# Fitting a helical minibinder to mitochondrial thiosulfate sulfurtransferase

How do you grip a surface that mixes nonpolar side chains with hydroxyls, amides and backbone groups? Covering the nonpolar parts is favorable, but any polar group that loses its water needs a new partner. That was the problem at this site on mitochondrial thiosulfate sulfurtransferase from Papilionidae, the swallowtail butterflies. All structures and binding outcomes here were computed, so they are predictions rather than measurements.

Target sequence: MSLRFFTRMILPNTINKLQMLNISAYNLNKTLPSLRTSSLNLPINTNQSRRLYSEDAKLQEMIVDCEYVKNATSNKNILIVDVREPDEVKEHGKIPNSINIPLGNVTTALNSLSEKEFEQMYGQKKPSEDNEIIFYCMIGKRSGMAQQNALSVGYKNAKNYVGSWTDWTSKIQ

Starting binder, 63 residues: PSPEELEEAIKEEINPILLAMFREVAEAKKEYIKKYGDKNEKVMKLFAESMKGLDQLQLKVFQ

Predicted complex (target, then binder):
Amino acid sequence: MSLRFFTRMILPNTINKLQMLNISAYNLNKTLPSLRTSSLNLPINTNQSRRLYSEDAKLQEMIVDCEYVKNATSNKNILIVDVREPDEVKEHGKIPNSINIPLGNVTTALNSLSEKEFEQMYGQKKPSEDNEIIFYCMIGKRSGMAQQNALSVGYKNAKNYVGSWTDWTSKIQ
Amino acid sequence: PSPEELEEAIKEEINPILLAMFREVAEAKKEYIKKYGDKNEKVMKLFAESMKGLDQLQLKVFQ
């Protein structure tokens, strides 16, 4: 029953949406090599633009600063996630008590790992959807994507430290 | 519009579609677990592979 449910109900919808994204990505790839020529006109979906605009407003409400993160380093109920690549963490250092989950693994770590697997891999308990997570990277761009990903899979209190490691090192001695 | 502005506009159009797909896979997994539990490892693996595929697609589109 469960495998038949997945193949008939879930997988076709996922495939259709992946096909839609593949068509869009194919068109983007075809268009990108020609961006240096003038008069490229792509249809812009105004409904998609309105949805993006609404989600940006939510993300602005969940931006945190250095003082907030400094206080969070001593709060065991807040998970601080460094989404930089491991080499960056080794080279530059990290915010105290943060764990490293590279951006390309964030959604899988939060949605797909069991609590046991998460703790074994990252050394801290997997957050519940109600727990606060603060994402940071080098300057705040990758961590904004990570925040959006976490929100989309149900983590309601995902926050972005804009400025990130660069800001931290300029203010914390 | 400049080539850079066109590229950003295209990424802005694709981003909410990707986020919606993340949400739908996560919601479908919750619905499945509510009805059938989480004991079917093949189905749990299919959800995980779908999520990983979306992660990789996002990196390809946005770097």

The binder met the target with two helices. Each variant was built on the best design so far, called the reference, and compared with it. The modeled pose shifted in nearly every case, so contacts could also change far from a substitution.

## 1. F22Y

The F22Y variant's predicted affinity for the target was maintained. On binder helix 1, Tyr22 packed against the target's Thr107 and Asn149, just as Phe22 had. The added hydroxyl found no hydrogen bond, and binder Asp55 lost its bond to the backbone of target Thr108. Either ring seemed to serve, and Phe22 stayed.

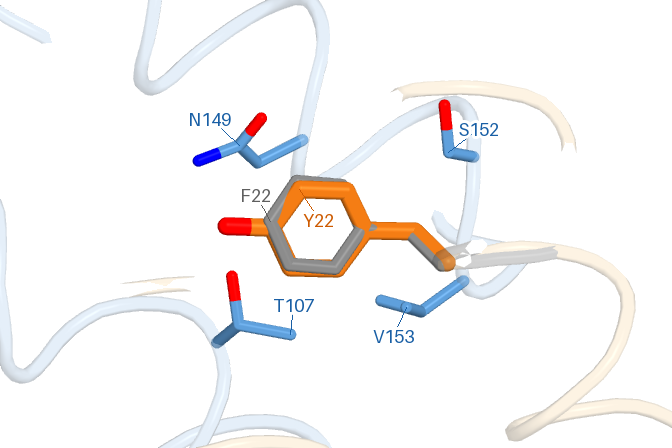
F22Y near target Thr107 and Asn149, with the old side chain gray, the new one orange and target residues blue. Each close-up shows one of several predicted models, with close polar atoms joined by dashes; the description keeps to bonds found in a majority of the models.

## 2. E13W

With E13W, the binder's engagement with the target was predicted to be preserved. Glu13, on helix 1, had no stable contact, whereas the larger tryptophan reached target Leu3. This new hydrophobic contact brought no clear benefit and was not kept.

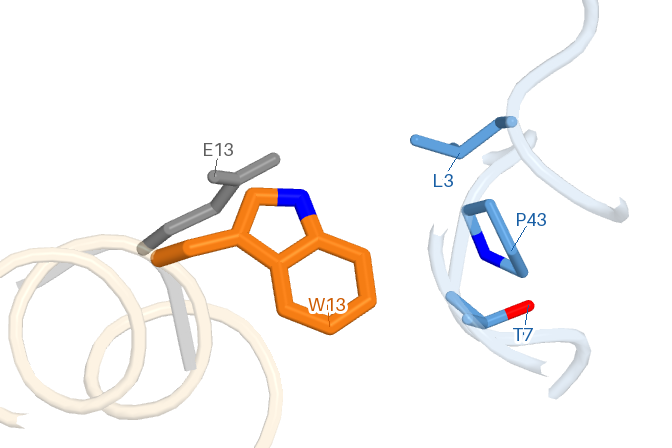
E13W with target Leu3, Thr7 and Pro43.

## 3. M51I

The model suggested that M51I enhanced recognition of the target. On binder helix 2, Met51 had touched target Thr107, Asn111 and Val153; Ile51 held the first two and let go of Val153. The contacts alone did not explain the gain. Isoleucine is branched and less flexible than methionine, so it may have paid less entropy to settle here. This variant became the reference.

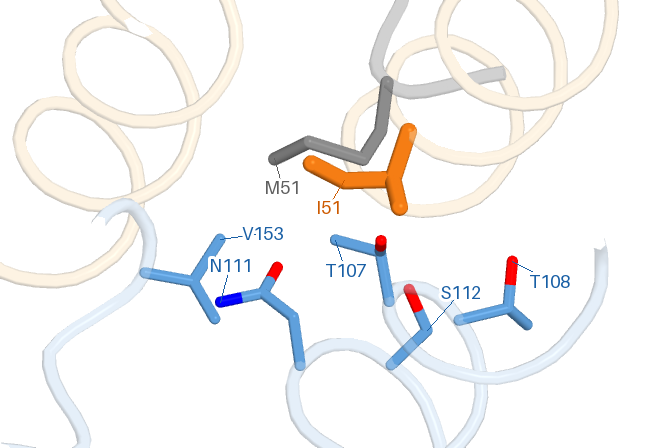
M51I beside target Thr107, Asn111 and Val153.

## 4. I10V

For this binder, I10V was computed to be binding-neutral. Ile10, early in helix 1, had no lasting contact, yet the smaller valine met target Leu32 and Leu35. A shorter side chain presumably got there through the shift in pose. The reference was unchanged.

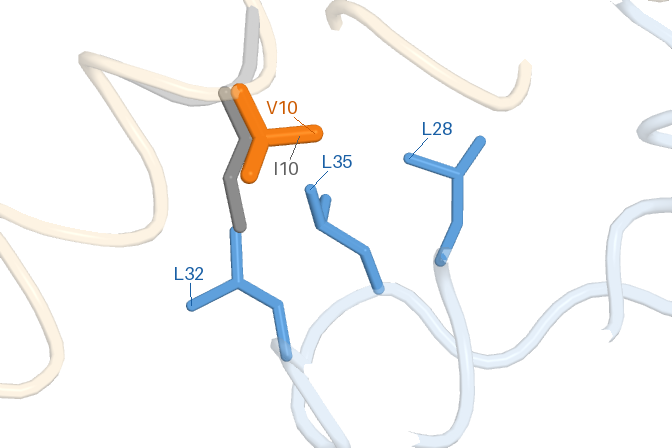
I10V with target Leu28, Leu32 and Leu35.

## 5. E24L + D55N

The E24L + D55N variant's predicted affinity decreased. On binder helix 1, Glu24 had formed a salt bridge with target Lys17, while Leu24 only grazed target Leu21. On helix 2, Asp55 had hydrogen-bonded to target Thr107 and Thr108, while Asn55 merely rested against target Gly104. Either lost carboxylate could have been responsible, and the pair was dropped.

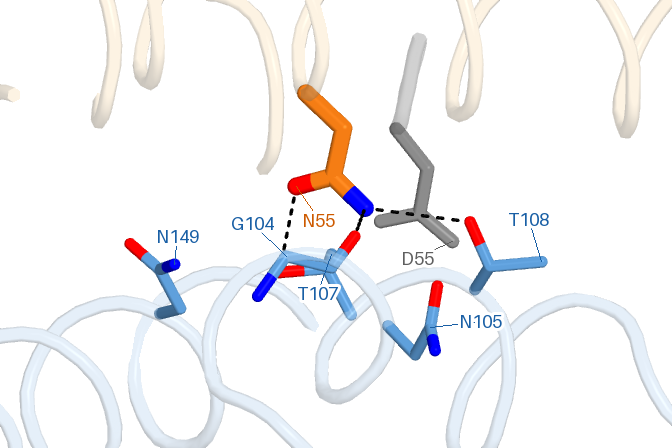
D55N near target Gly104, Thr107 and Thr108.

## 6. M21F + F47I

When the binder took on M21F + F47I, its modeled engagement was impaired. Neither old residue had a persistent contact in the reference. Phe21 on helix 1 now lay against target Leu21, Ala25, Leu28 and Leu40, and Ile47 on helix 2 reached target Leu32. Binder Asp55 also gained packing on target Thr107.

These added contacts did not account for the decline. Moving bulk between the helices may have disturbed the binder's own packing, but neither substitution was tested alone, and neither was kept.

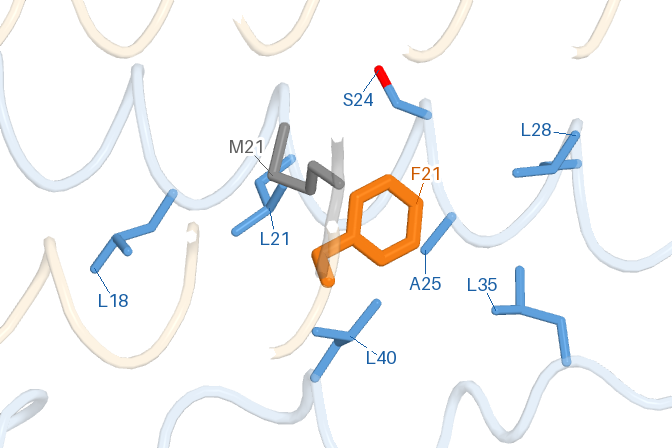
M21F among target Leu21, Ala25, Leu28 and Leu40.

## 7. K29Q

The model suggested that K29Q did not appreciably affect recognition. Lys29, on binder helix 1, had hydrogen-bonded to the backbone of target Asn111. Gln29 kept that bond and also bonded to the Asn111 side chain, while binder Lys30 picked up the backbone of target Val153. A neutral donor could apparently stand in for the charged one, but Lys29 remained.

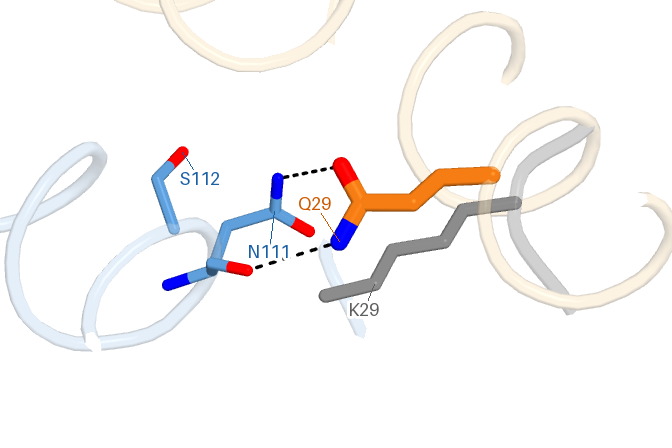
K29Q with target Asn111 and Ser112.

## 8. K29R + Q58E

K29R + Q58E was predicted to hinder binding severely. The complex could not be modeled with confidence, so there were no new contacts to read. In the reference, binder Lys29 bonded to the backbone of target Asn111, and Gln58 on helix 2 lay against target Met145 and bonded to target Asn149.

Glutamate cannot donate a hydrogen bond as glutamine does, and its charge may have been costly to bury beside methionine. The bulkier arginine could also have contributed. Both were discarded.

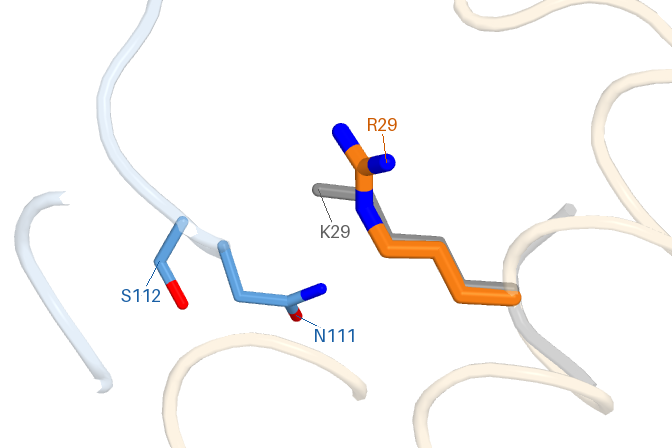
K29R laid onto the reference pose, near target Asn111 and Ser112.

## 9. D55N

The D55N variant's computed affinity decreased. Binder Asn55 packed against target Gly104 and bonded to its backbone, but the aspartate's bonds to target Thr107 and Thr108 were gone. This substitution was therefore enough to cause a decline without E24L. The amide is close to aspartate in size, so the likely loss was the charged carboxylate, a stronger hydrogen-bond acceptor. Asp55 stayed.

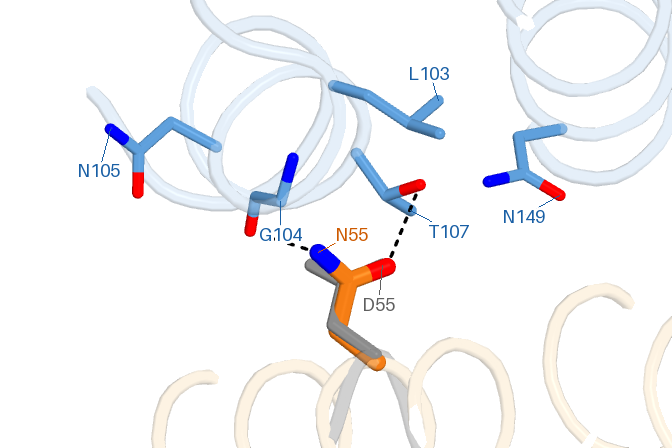
D55N with target Gly104, Thr107 and Thr108.

## 10. L6E + D55E

With L6E + D55E, engagement was predicted to be enhanced. Binder Leu6, near the start of helix 1, had only brushed target Arg36, and Glu6 made no stable contact. Binder Glu55 retained the aspartate's bonds to target Thr107 and Thr108, added bonds to the backbone of Val106, Thr107 and Thr108, and packed against Gly104, Asn105 and Thr107.

Those target residues run from a loop into the start of a helix, where free backbone NH groups suit a negative charge. The extra methylene plausibly let the carboxylate reach them. That made D55E the likelier contributor, although it was not isolated. Both substitutions entered the reference.

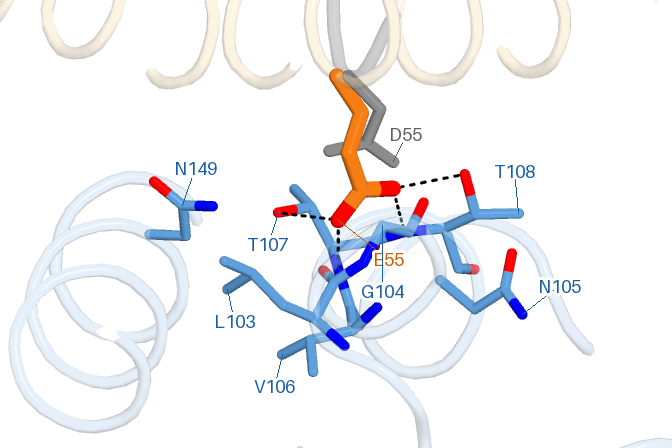
D55E beside the target stretch from Leu103 to Thr108.

## 11. E31L + Y36F

The model suggested that E31L + Y36F left recognition about the same. Both sat late in binder helix 1. Glu31 had grazed target Ser38, whereas Leu31 held no contact, and neither ring at position 36 engaged the target. Binder Phe22 lost its packing on target Asn149. Making these peripheral positions less polar offered no clear gain, so the reference stood.

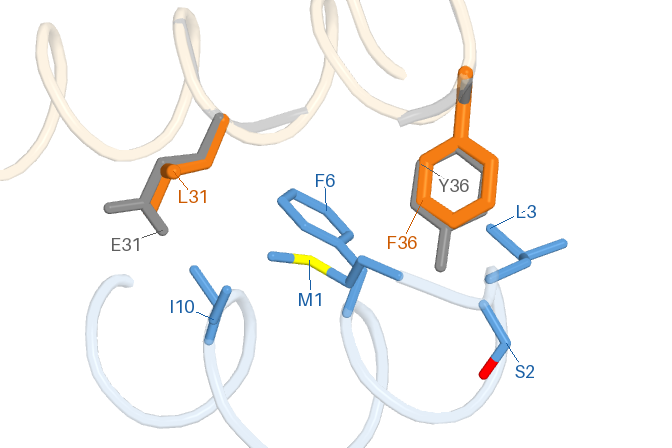
Y36F and E31L with target Met1, Leu3, Phe6 and Ile10.

## 12. P16K + I17V

For this binder, P16K + I17V was predicted to help binding. In helix 1, Pro16 had skimmed target Ser49, and Lys16 lightly touched target Tyr53 and Asp56. Val17 packed against target Leu42, where Ile17 had lacked a stable partner. Binder Phe22 again lost target Asn149.

These contact changes were modest. Proline lacks the backbone NH that a helix normally uses, so replacing it may have steadied helix 1, though the two effects could not be separated. The pair was carried forward.

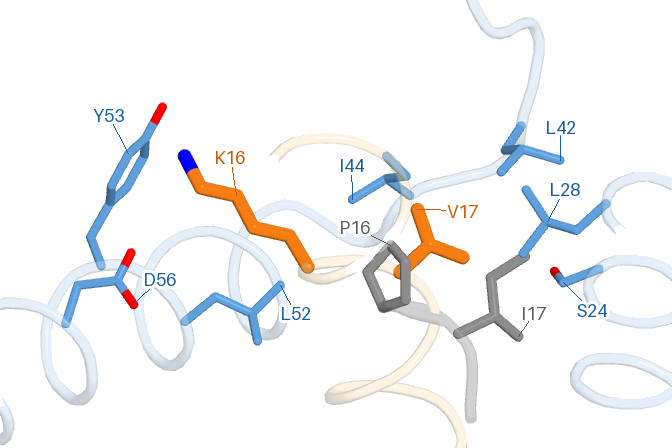
I17V and P16K with target Leu42, Tyr53 and Asp56.

## 13. V17I + F22R

The V17I + F22R variant's predicted affinity decreased sharply. Binder Ile17 gave up the contact with target Leu42. Binder Phe22 had packed on target Thr107; Arg22 bonded to Thr107 and Asn149 and packed against Thr107 and Val153. Meanwhile, binder Leu19 lost target Asn149, and binder Ile51 lost target Asn111.

Earlier references had tolerated Ile17, so suspicion fell on the arginine, without proof. Its new hydrogen bonds may not have repaid the cost of burying a charge where either aromatic ring had fitted. The pair was rejected.

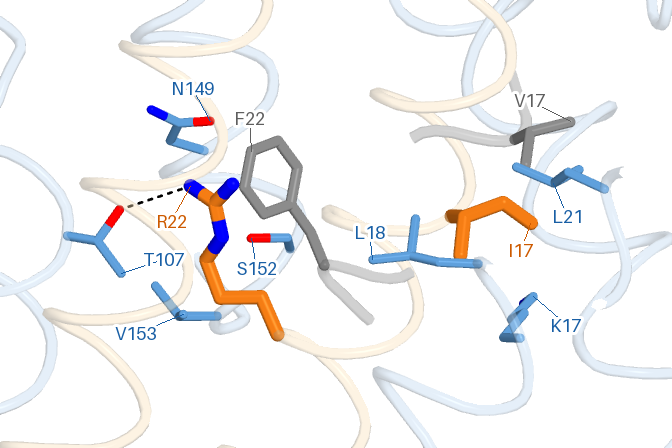
F22R and V17I with target Leu21, Thr107, Asn149 and Val153.

## 14. F47W

When the binder took on F47W, its modeled engagement was preserved. Phe47, on helix 2, had only a glancing contact with target Leu18, and the larger tryptophan found no lasting partner. Binder Val17 also slipped off target Leu42 at no evident cost. Phe47 was retained.

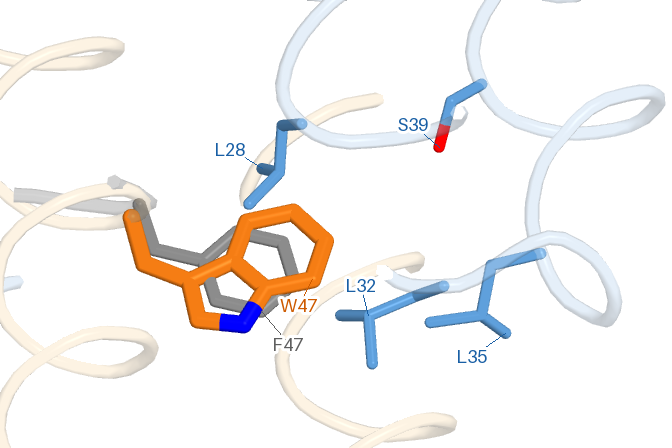
F47W with target Leu28, Leu32 and Leu35.

## 15. K16N

The model suggested that K16N had little effect on recognition. Binder Asn16 lost the lysine's light contacts with target Tyr53 and Asp56, and binder Val17 again left target Leu42. Neither the positive charge nor that leucine contact seemed essential, which fitted the idea that removing proline had mattered in variant 12. Lys16 stayed.

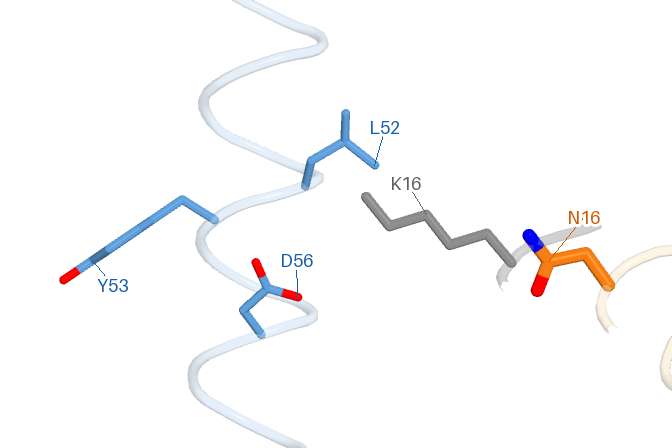
K16N near target Leu52, Tyr53 and Asp56.

## 16. V43A

V43A was computed to be binding-neutral. Neither valine nor alanine at this position on binder helix 2 made a stable target contact, so trimming the side chain removed nothing from the interface. It was not adopted.

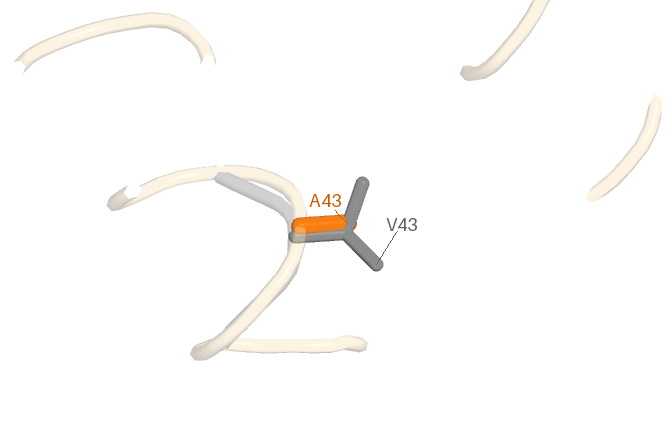
V43A, with no target residue close enough to be drawn.

## 17. A20P + K29Y

The A20P + K29Y variant's predicted affinity fell steeply. Binder Pro20 touched target Leu52, where Ala20 had no steady partner. Binder Tyr29 packed against target Asn111 but lost the backbone hydrogen bond that both lysine and glutamine had made. Binder Lys30 gained a bond to the backbone of target Val153.

A proline in the middle of helix 1 may have distorted it just beside Leu19 and Phe22, and the lost bond at position 29 was another possible cause. Neither substitution was kept.

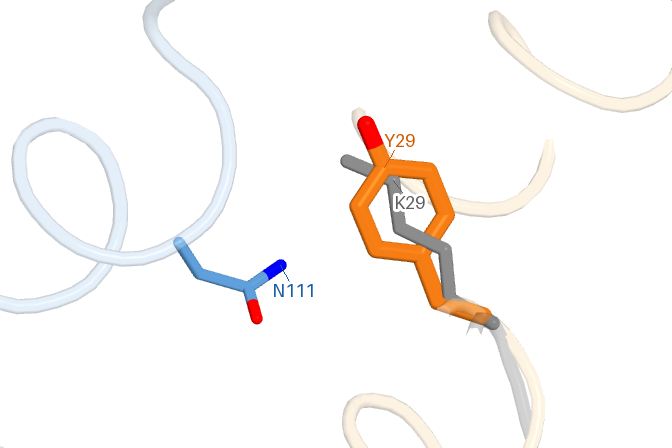
K29Y beside target Asn111.

## 18. A20G + L46M

With A20G + L46M, engagement was predicted to be preserved. Neither original residue had a stable contact. Binder Gly20 grazed target Leu52, and Met46 on helix 2 packed against target Leu18. In this pairing, position 20 tolerated losing its side chain, and the added hydrophobic contact gave no net advantage. The reference stood.

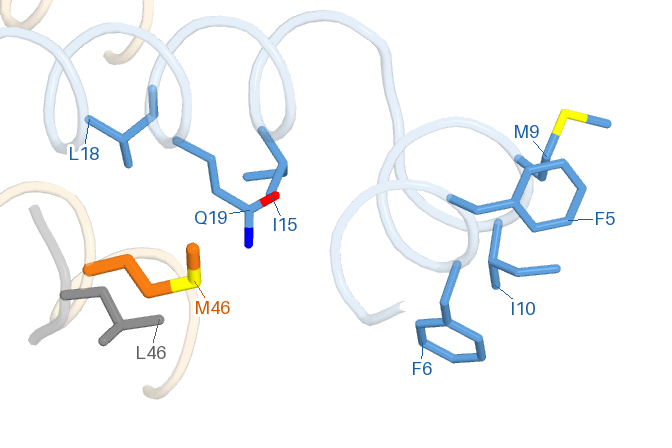
L46M with target Phe5, Met9, Ile15 and Leu18.

## What the predictions favor at this site

The best design was variant 12, carrying L6E + P16K + I17V + M51I + D55E. It was predicted to bind far better than the starting binder, with a confidently modeled interface.

Final binder: PSPEEEEEAIKEEINKVLLAMFREVAEAKKEYIKKYGDKNEKVMKLFAESIKGLEQLQLKVFQ

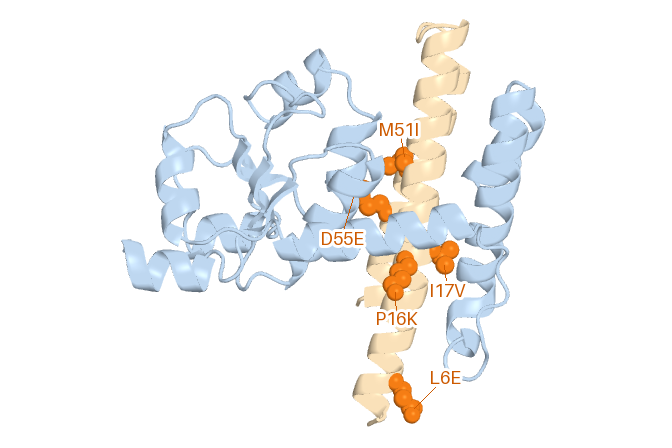
The final complex, with the target pale blue, the binder pale orange and side chains that differ from the start as orange spheres.

The predictions favored a carboxylate at binder position 55 to meet the backbone and hydroxyls of the target's Val106 to Thr108 stretch. Glutamate made the fullest set of bonds, and neutral asparagine fared worse than aspartate. Nearby, they favored isoleucine over methionine at binder position 51, against target Thr107 and Asn111, and accepted either phenylalanine or tyrosine at 22. Lysine or glutamine at 29 could donate to the backbone of target Asn111.

Other contacts persisted without being tested individually. Binder Gln58 bonded to target Asn149 and, with binder Phe62, covered target Met145. Binder Leu19, Ala26 and Leu59 packed on target Ser152, Val153 and Gly104, respectively, while binder Arg23 and Lys30 formed salt bridges with target Glu55 and Glu129.

The predictions argued for caution with proline inside helix 1, a charge at binder position 22 or 58, and bulkier residues at 29, although all of that evidence came from paired substitutions. Extra hydrophobic contacts at the edges were usually neutral and once accompanied a decline. They favored matching the chemistry around target Thr107 over simply touching more of the surface.